Mutating a minibinder against a Myxococcia peptidyl-prolyl cis-trans isomerase

The target, a peptidyl-prolyl cis-trans isomerase from Myxococcia: MATIETRMGNFSCELLSREAPVTVANFVGLARGLRDFWDPTAGRWVRRPFYDGSIFHRVIPDFMIQGGDILRSGMGGPGFEFADENVQGHNAPGLLCMANHGPNTNGGQFFITEVAKPHLDGSYSIFGRCTPADLVRRITAVERDPRDMPVEAVVIDHIRISRR

The starting design, an 81-residue minibinder: MRVRVDLEDLLIDDLLEYDEFVNYVFTSDVKTFDVDLEFDGEEIRSKAVLIEKGEGDRLALVVIDDEVYVLDPERLEELLR

The site centres on a target helix bearing Pro21, Val22, Ala25 and Gly29, a largely nonpolar patch bordered by the charged Arg18, Arg32, Arg35, Glu85 and Arg163. The binder lays its first helix across this patch, while its third strand hydrogen-bonds to target Arg18. All structures and binding outcomes here are computed, and none has been measured. Each round mutates the working design, the best one so far.

In the computational model, do V22W and F26D tighten or loosen the complex? They loosen it greatly, and no reliable bound arrangement emerges. In the working design, binder Val22 rests on target Ala25, and binder Phe26 covers target Asn26, Gly29 and Arg35. Tryptophan may crowd the first spot, and aspartate may bring an unwelcome charge to the second.

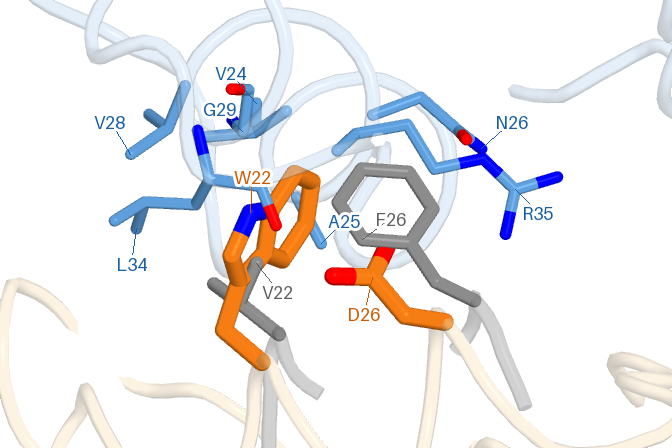
V22W and F26D overlaid on the earlier pose near target Ala25, Gly29 and Arg35, with old side chains gray, new ones orange and target residues blue. These views use one predicted model apiece and draw its polar contacts as dashes; some don't hold up in repeat predictions, and the text doesn't count them.

Is the variant with Y18D and R45K going to bind worse? Yes, far worse by prediction. Binder Tyr18 ordinarily lies against target Val28, and binder Arg45 makes a backbone hydrogen bond to target Arg18. The variant cannot be placed with confidence. A carboxylate beside valine is a plausible liability, but either mutation could be responsible.

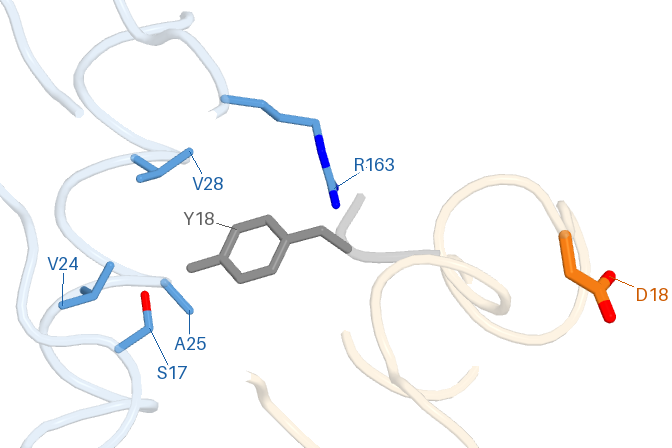
Y18D overlaid on the earlier pose near target Val24 and Val28.

Is it true that Y24L and F26I would leave binding unaffected? Yes, predicted binding is essentially unaffected, and the working design stays. Binder position 24 has no lasting contact either way. Binder Ile26 gives up target Asn26 and Gly29 but touches Leu34 and Arg35, suggesting that another sizeable hydrophobic group can replace the ring.

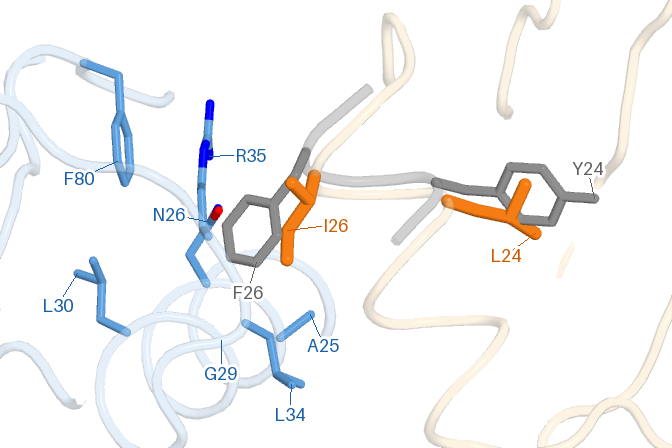
Y24L and F26I with target Gly29, Leu34 and Arg35.

Do S46G, V63A and E67Q compromise recognition of the target? No, modelled recognition is about the same, and they are not kept. Binder Gly46 only grazes target Arg18, Gln67 loses the salt bridge to target Arg163, and Val49 leaves target Val22. New backbone hydrogen bonds, from binder Ala63 to target Arg18 and binder Asp65 to target Ser17, may compensate.

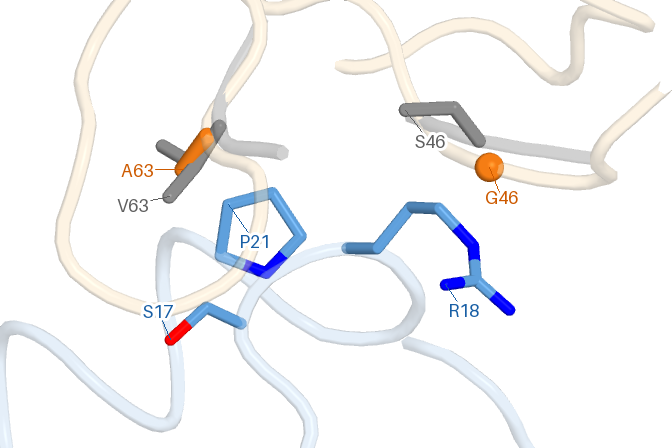
V63A and S46G with target Ser17, Arg18 and Pro21.

Say we put F21W, R45K and K47Y into the binder: gain, loss, or no real change? A large predicted loss, with no trustworthy complex. Binder Phe21 normally sits on target Pro21 and Ala25, while binder Lys47 also touches that proline and pairs backbones with target Arg18. Two bulkier rings around one proline may be too many.

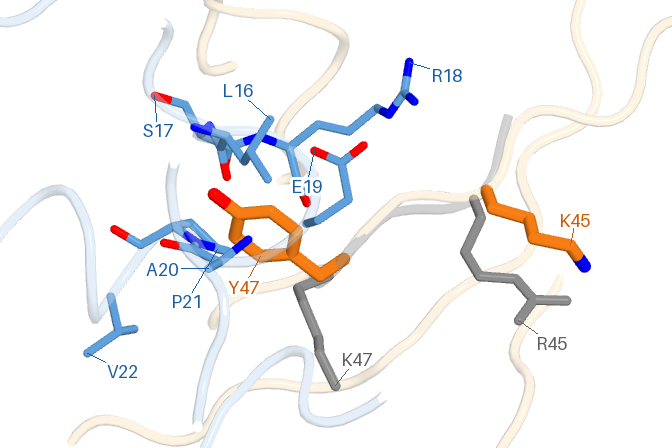
K47Y and R45K overlaid on the earlier pose near target Arg18, Glu19 and Pro21.

Do R45Q and S46Q tighten or loosen the modelled complex? Neither, so the working design stands. Binder position 45 loses its backbone hydrogen bond to target Arg18, but Gln46 touches that arginine as serine does, and binder Asp65 gains a salt bridge with it. The binder seems able to hold this residue in more than one way.

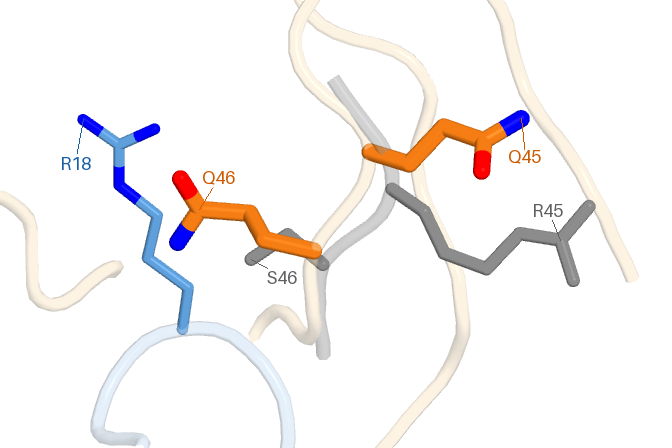
R45Q and S46Q with target Arg18.

Is the variant with D19P and F26V expected to bind worse? Yes, much worse, and its placement is uncertain. It gives up the binder Asp19 carboxylate that pairs with target Arg32, along with the ring over target Gly29. Proline may also disturb the binder's helix, and valine may be too short to replace phenylalanine.

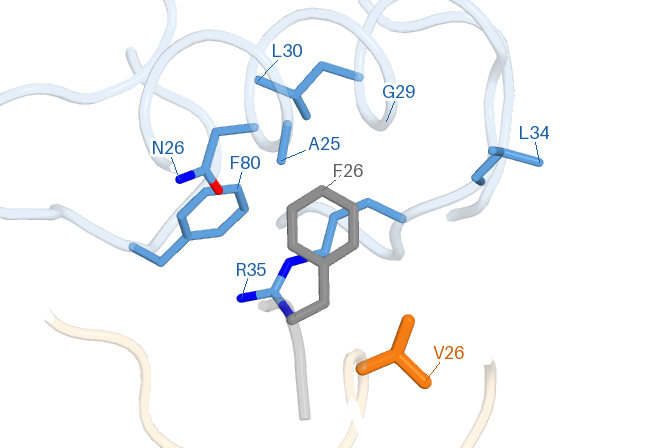
F26V overlaid on the earlier pose near target Asn26, Gly29 and Arg35.

Would F26N and T32H leave binding unaffected? No, predicted binding drops. The new asparagine keeps target Arg35 but loses target Asn26 and Gly29. Binder position 32 leaves target Val22, instead touching target Glu85 and hydrogen-bonding to the backbone of target Asp84. These polar contacts apparently do not repay the lost nonpolar packing.

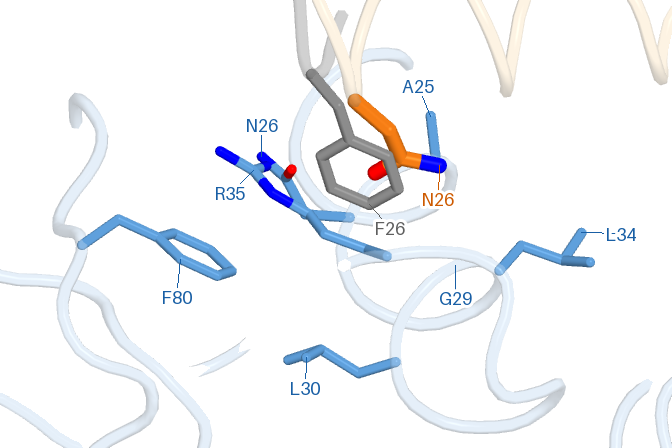
F26N with target Asn26, Gly29 and Arg35.

Do V25N, I44Y and K47M compromise recognition? Yes, severely in the model, which finds no convincing way to seat the variant. In the working design, binder Val25 meets target Ala25, Ile44 meets target Arg18, and Lys47 lies along target Glu19 and Pro21. A polar amide facing alanine could be costly, though the three effects cannot be separated.

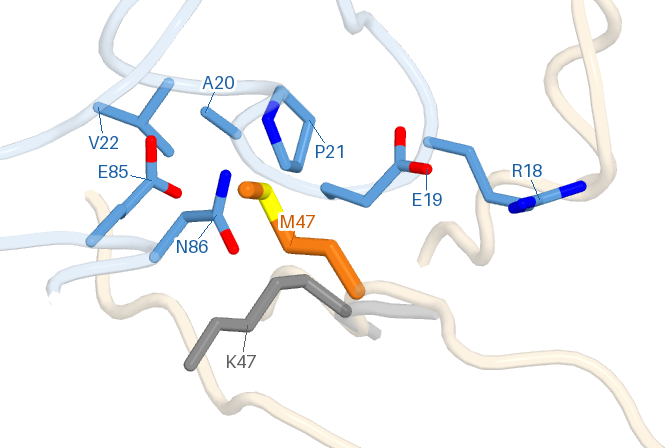
K47M overlaid on the earlier pose near target Glu19, Pro21 and Glu85.

Suppose the binder carries V22A and F26V: gain, loss, or no real change? A large computed loss, leaving no dependable structure. Both mutations shrink side chains on the binder's helix, one facing target Ala25 and the other target Gly29. Such small target residues offer little reach, so the binder probably has to supply the bulk.

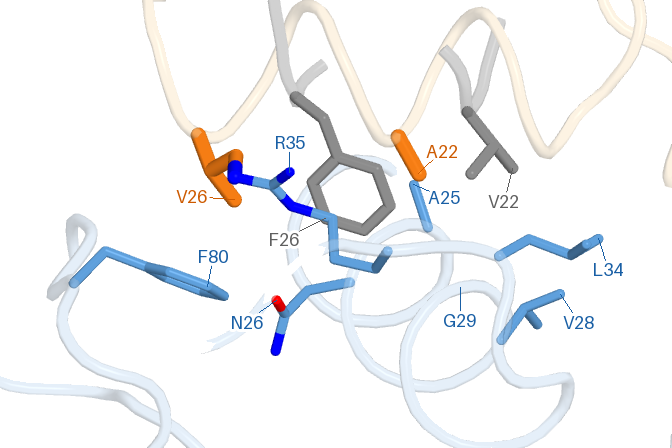
V22A and F26V with target Ala25, Gly29 and Arg35.

In the model, do I44L and K47R tighten or loosen the complex? They tighten it, and both enter the working design. Binder Leu44 lies against target Arg18 just as isoleucine does. Binder Arg47 keeps the backbone pairing with target Arg18 and the contact with Pro21, and trades a contact with target Glu19 for a salt bridge with Glu85. Arginine's longer reach is a tempting explanation, but leucine may contribute too.

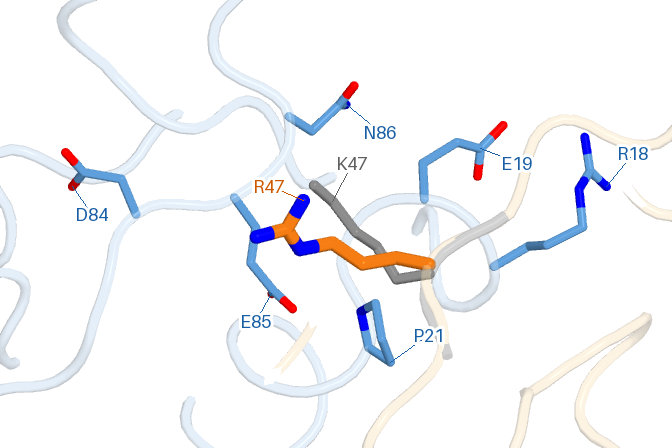
K47R with target Arg18, Pro21 and Glu85.

Is the variant with F26M, S46G and E67K going to bind worse? No, about equally by prediction, and it is set aside. Flexible, nonpolar Met26 keeps target Gly29 and Arg35 and swaps target Asn26 for Phe80. Binder Lys67 loses the salt bridge to target Arg163 and Gly46 nearly loses target Arg18. Added packing, including binder Leu37 on that same Arg18 and binder Thr32 on target Val22, may offset this.

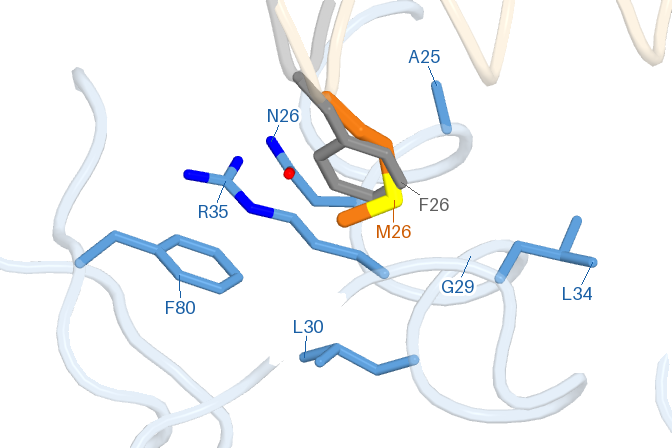
F26M with target Gly29, Arg35 and Phe80.

Is it true that S46A and R47K would leave binding unaffected? Yes, essentially so in the model, and the working design is unchanged. Binder Ala46 still touches target Arg18. Binder Lys47 keeps the backbone pairing and touches target Glu85 without a salt bridge, while binder Asp66 gains a hydrogen bond to target Ser17. This cautions against crediting the earlier gain to the salt bridge alone.

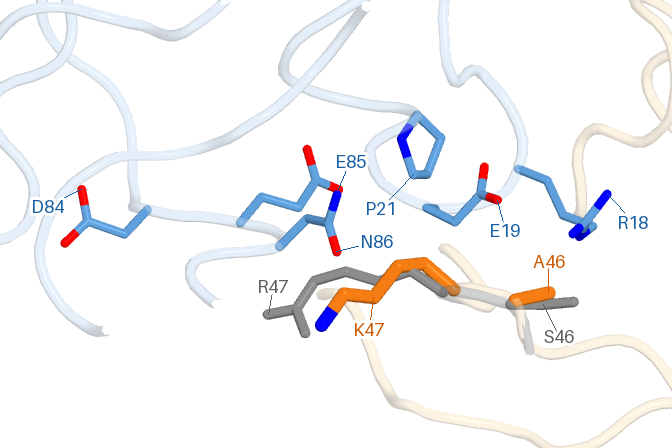
R47K and S46A with target Arg18, Glu19 and Glu85.

Do F33Y, S46G and G56D compromise recognition? No, predicted recognition improves, and all three are carried forward. Binder positions 33 and 56 make no persistent contact before or after, and Gly46 merely brushes target Arg18 and Glu19. Elsewhere, binder Thr32 takes over from Val30 against target Val22 and hydrogen-bonds to target Glu85, while binder Leu37 reaches target Arg18. The effect looks indirect, and the contacts do not reveal which mutation causes it.

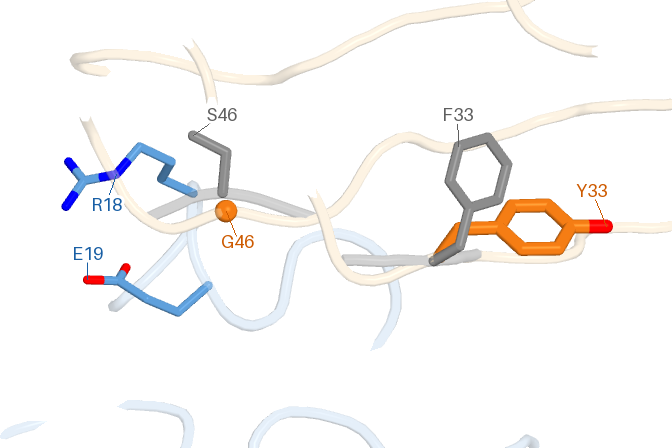
S46G and F33Y with target Arg18 and Glu19.

Say we introduce L44G and D66H: gain, loss, or no real change? A large predicted loss. Binder Gly44 hardly reaches target Arg18, and position 66 exchanges a backbone hydrogen bond to target Arg163 for contact with target Leu15. Binder Thr32 also loses its bond to target Glu85, and Val49 leaves target Val22. Removing leucine plausibly strips support from the arginine and loosens the strand, though histidine may share the blame.

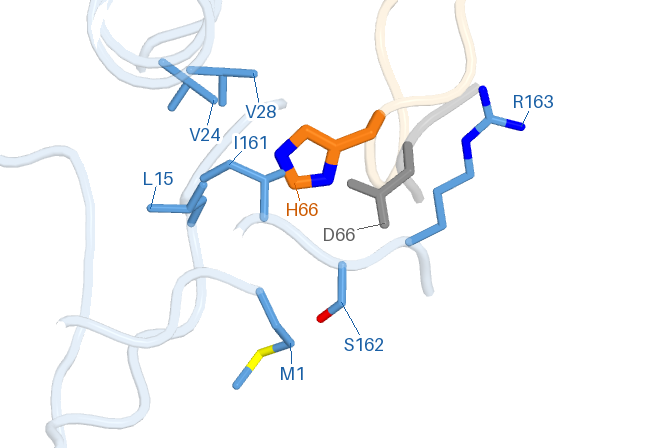
D66H with target Leu15 and Arg163.

Do D19E and L37A tighten or loosen the computed complex? They loosen it sharply, leaving its geometry in doubt. Glutamate keeps the charge that binder Asp19 offers target Arg32, but its extra length may spoil the pairing. Alanine removes most of the side chain that binder Leu37 sets against target Arg18. Either could matter.

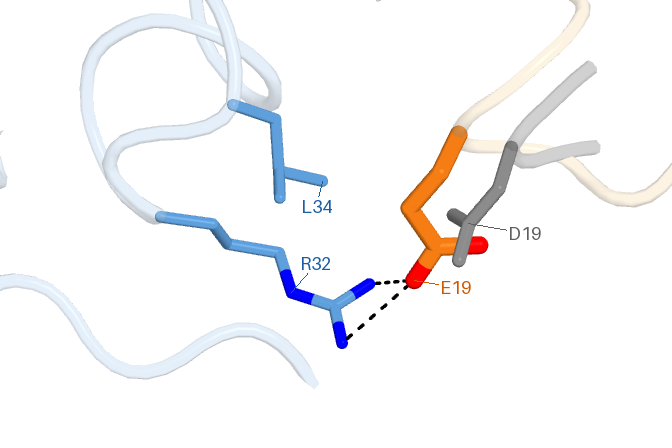
D19E with target Arg32 and Leu34.

Is the variant with V25E and R45K predicted to bind worse? Yes, far worse, with no credible docking. Replacing binder Val25 would likely bury a charge against target Ala25. Lysine could in principle keep the backbone bond from binder position 45 to target Arg18, yet R45K has now appeared in three badly faring variants, never alone, so it cannot be cleared.

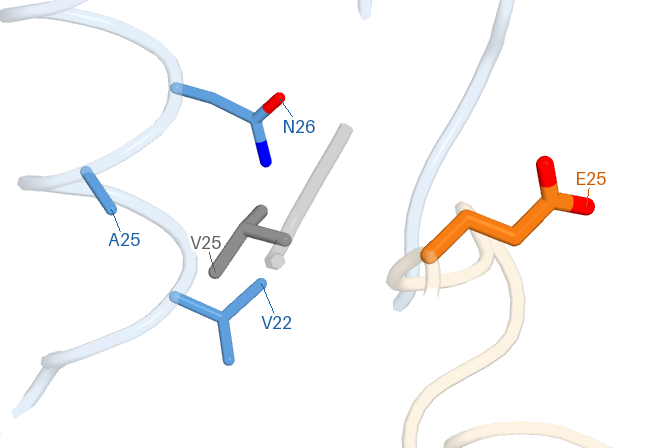
V25E overlaid on the earlier pose near target Val22, Ala25 and Asn26.

Would L37I and D66Y leave binding unaffected? No, predicted binding rises, and both join the working design. Binder Ile37 maintains the contact with target Arg18. Binder Tyr66 gives up the backbone bond to target Arg163, but hydrogen-bonds to the backbone of target Met1 and lies against target Ser17, making a backbone hydrogen bond there too. Binder Val63 gains target Pro21, while Tyr18 leaves target Val28 and Val49 leaves target Val22. Tyrosine's combination of ring and hydroxyl may explain the gain, though it is not tested alone.

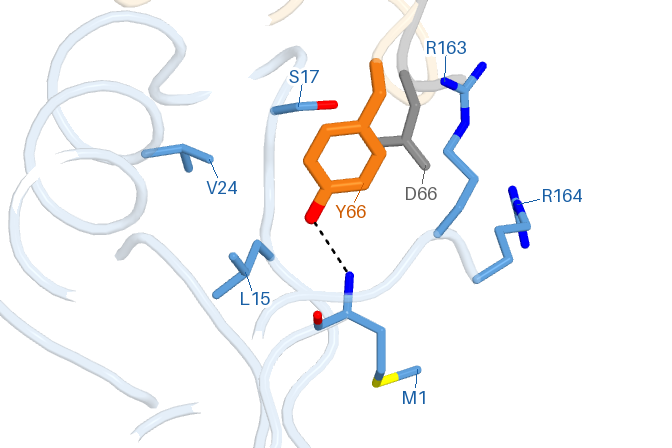
D66Y with target Met1, Ser17 and Arg163.

The best design overall carries F33Y, L37I, I44L, S46G, K47R, G56D and D66Y, and is predicted to bind far better than the start: MRVRVDLEDLLIDDLLEYDEFVNYVFTSDVKTYDVDIEFDGEELRGRAVLIEKGEDDRLALVVIDYEVYVLDPERLEELLR

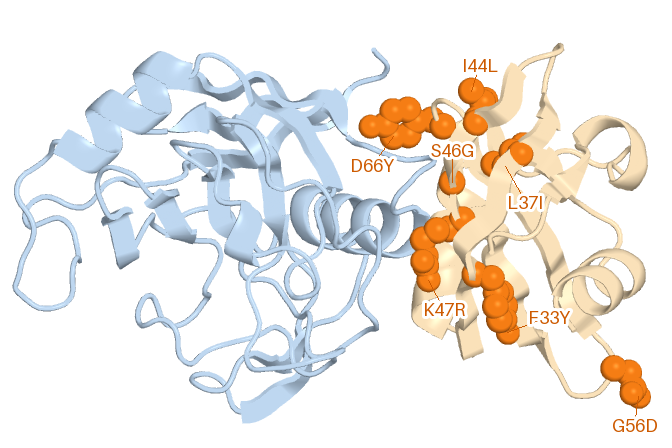
The whole final complex, with the target pale blue, the binder pale orange and side chains that differ from the start as orange spheres.

The predictions favor a hydrophobic helix face over the target's Pro21, Ala25 and Gly29, supplied by binder Phe21, Val22, Val25 and Phe26, with Asp19 alongside to pair with target Arg32. Position 26 also accepts isoleucine or methionine. Around target Arg18, they favor branched nonpolar side chains at binder positions 37 and 44 and backbone pairing from position 47, where arginine or lysine serves. At the edges, the best design sets Thr32 and Arg47 against target Glu85, and Tyr66 against target Met1 and Ser17. Binder positions 46 and 67 appear forgiving.

The predictions disfavor variants that put polar or charged groups on the hydrophobic helix face, shrink its side chains markedly or enlarge them to tryptophan, replace binder Asp19, or cut back positions 37 and 44. Because every round combines mutations, these preferences remain inferences about individual positions.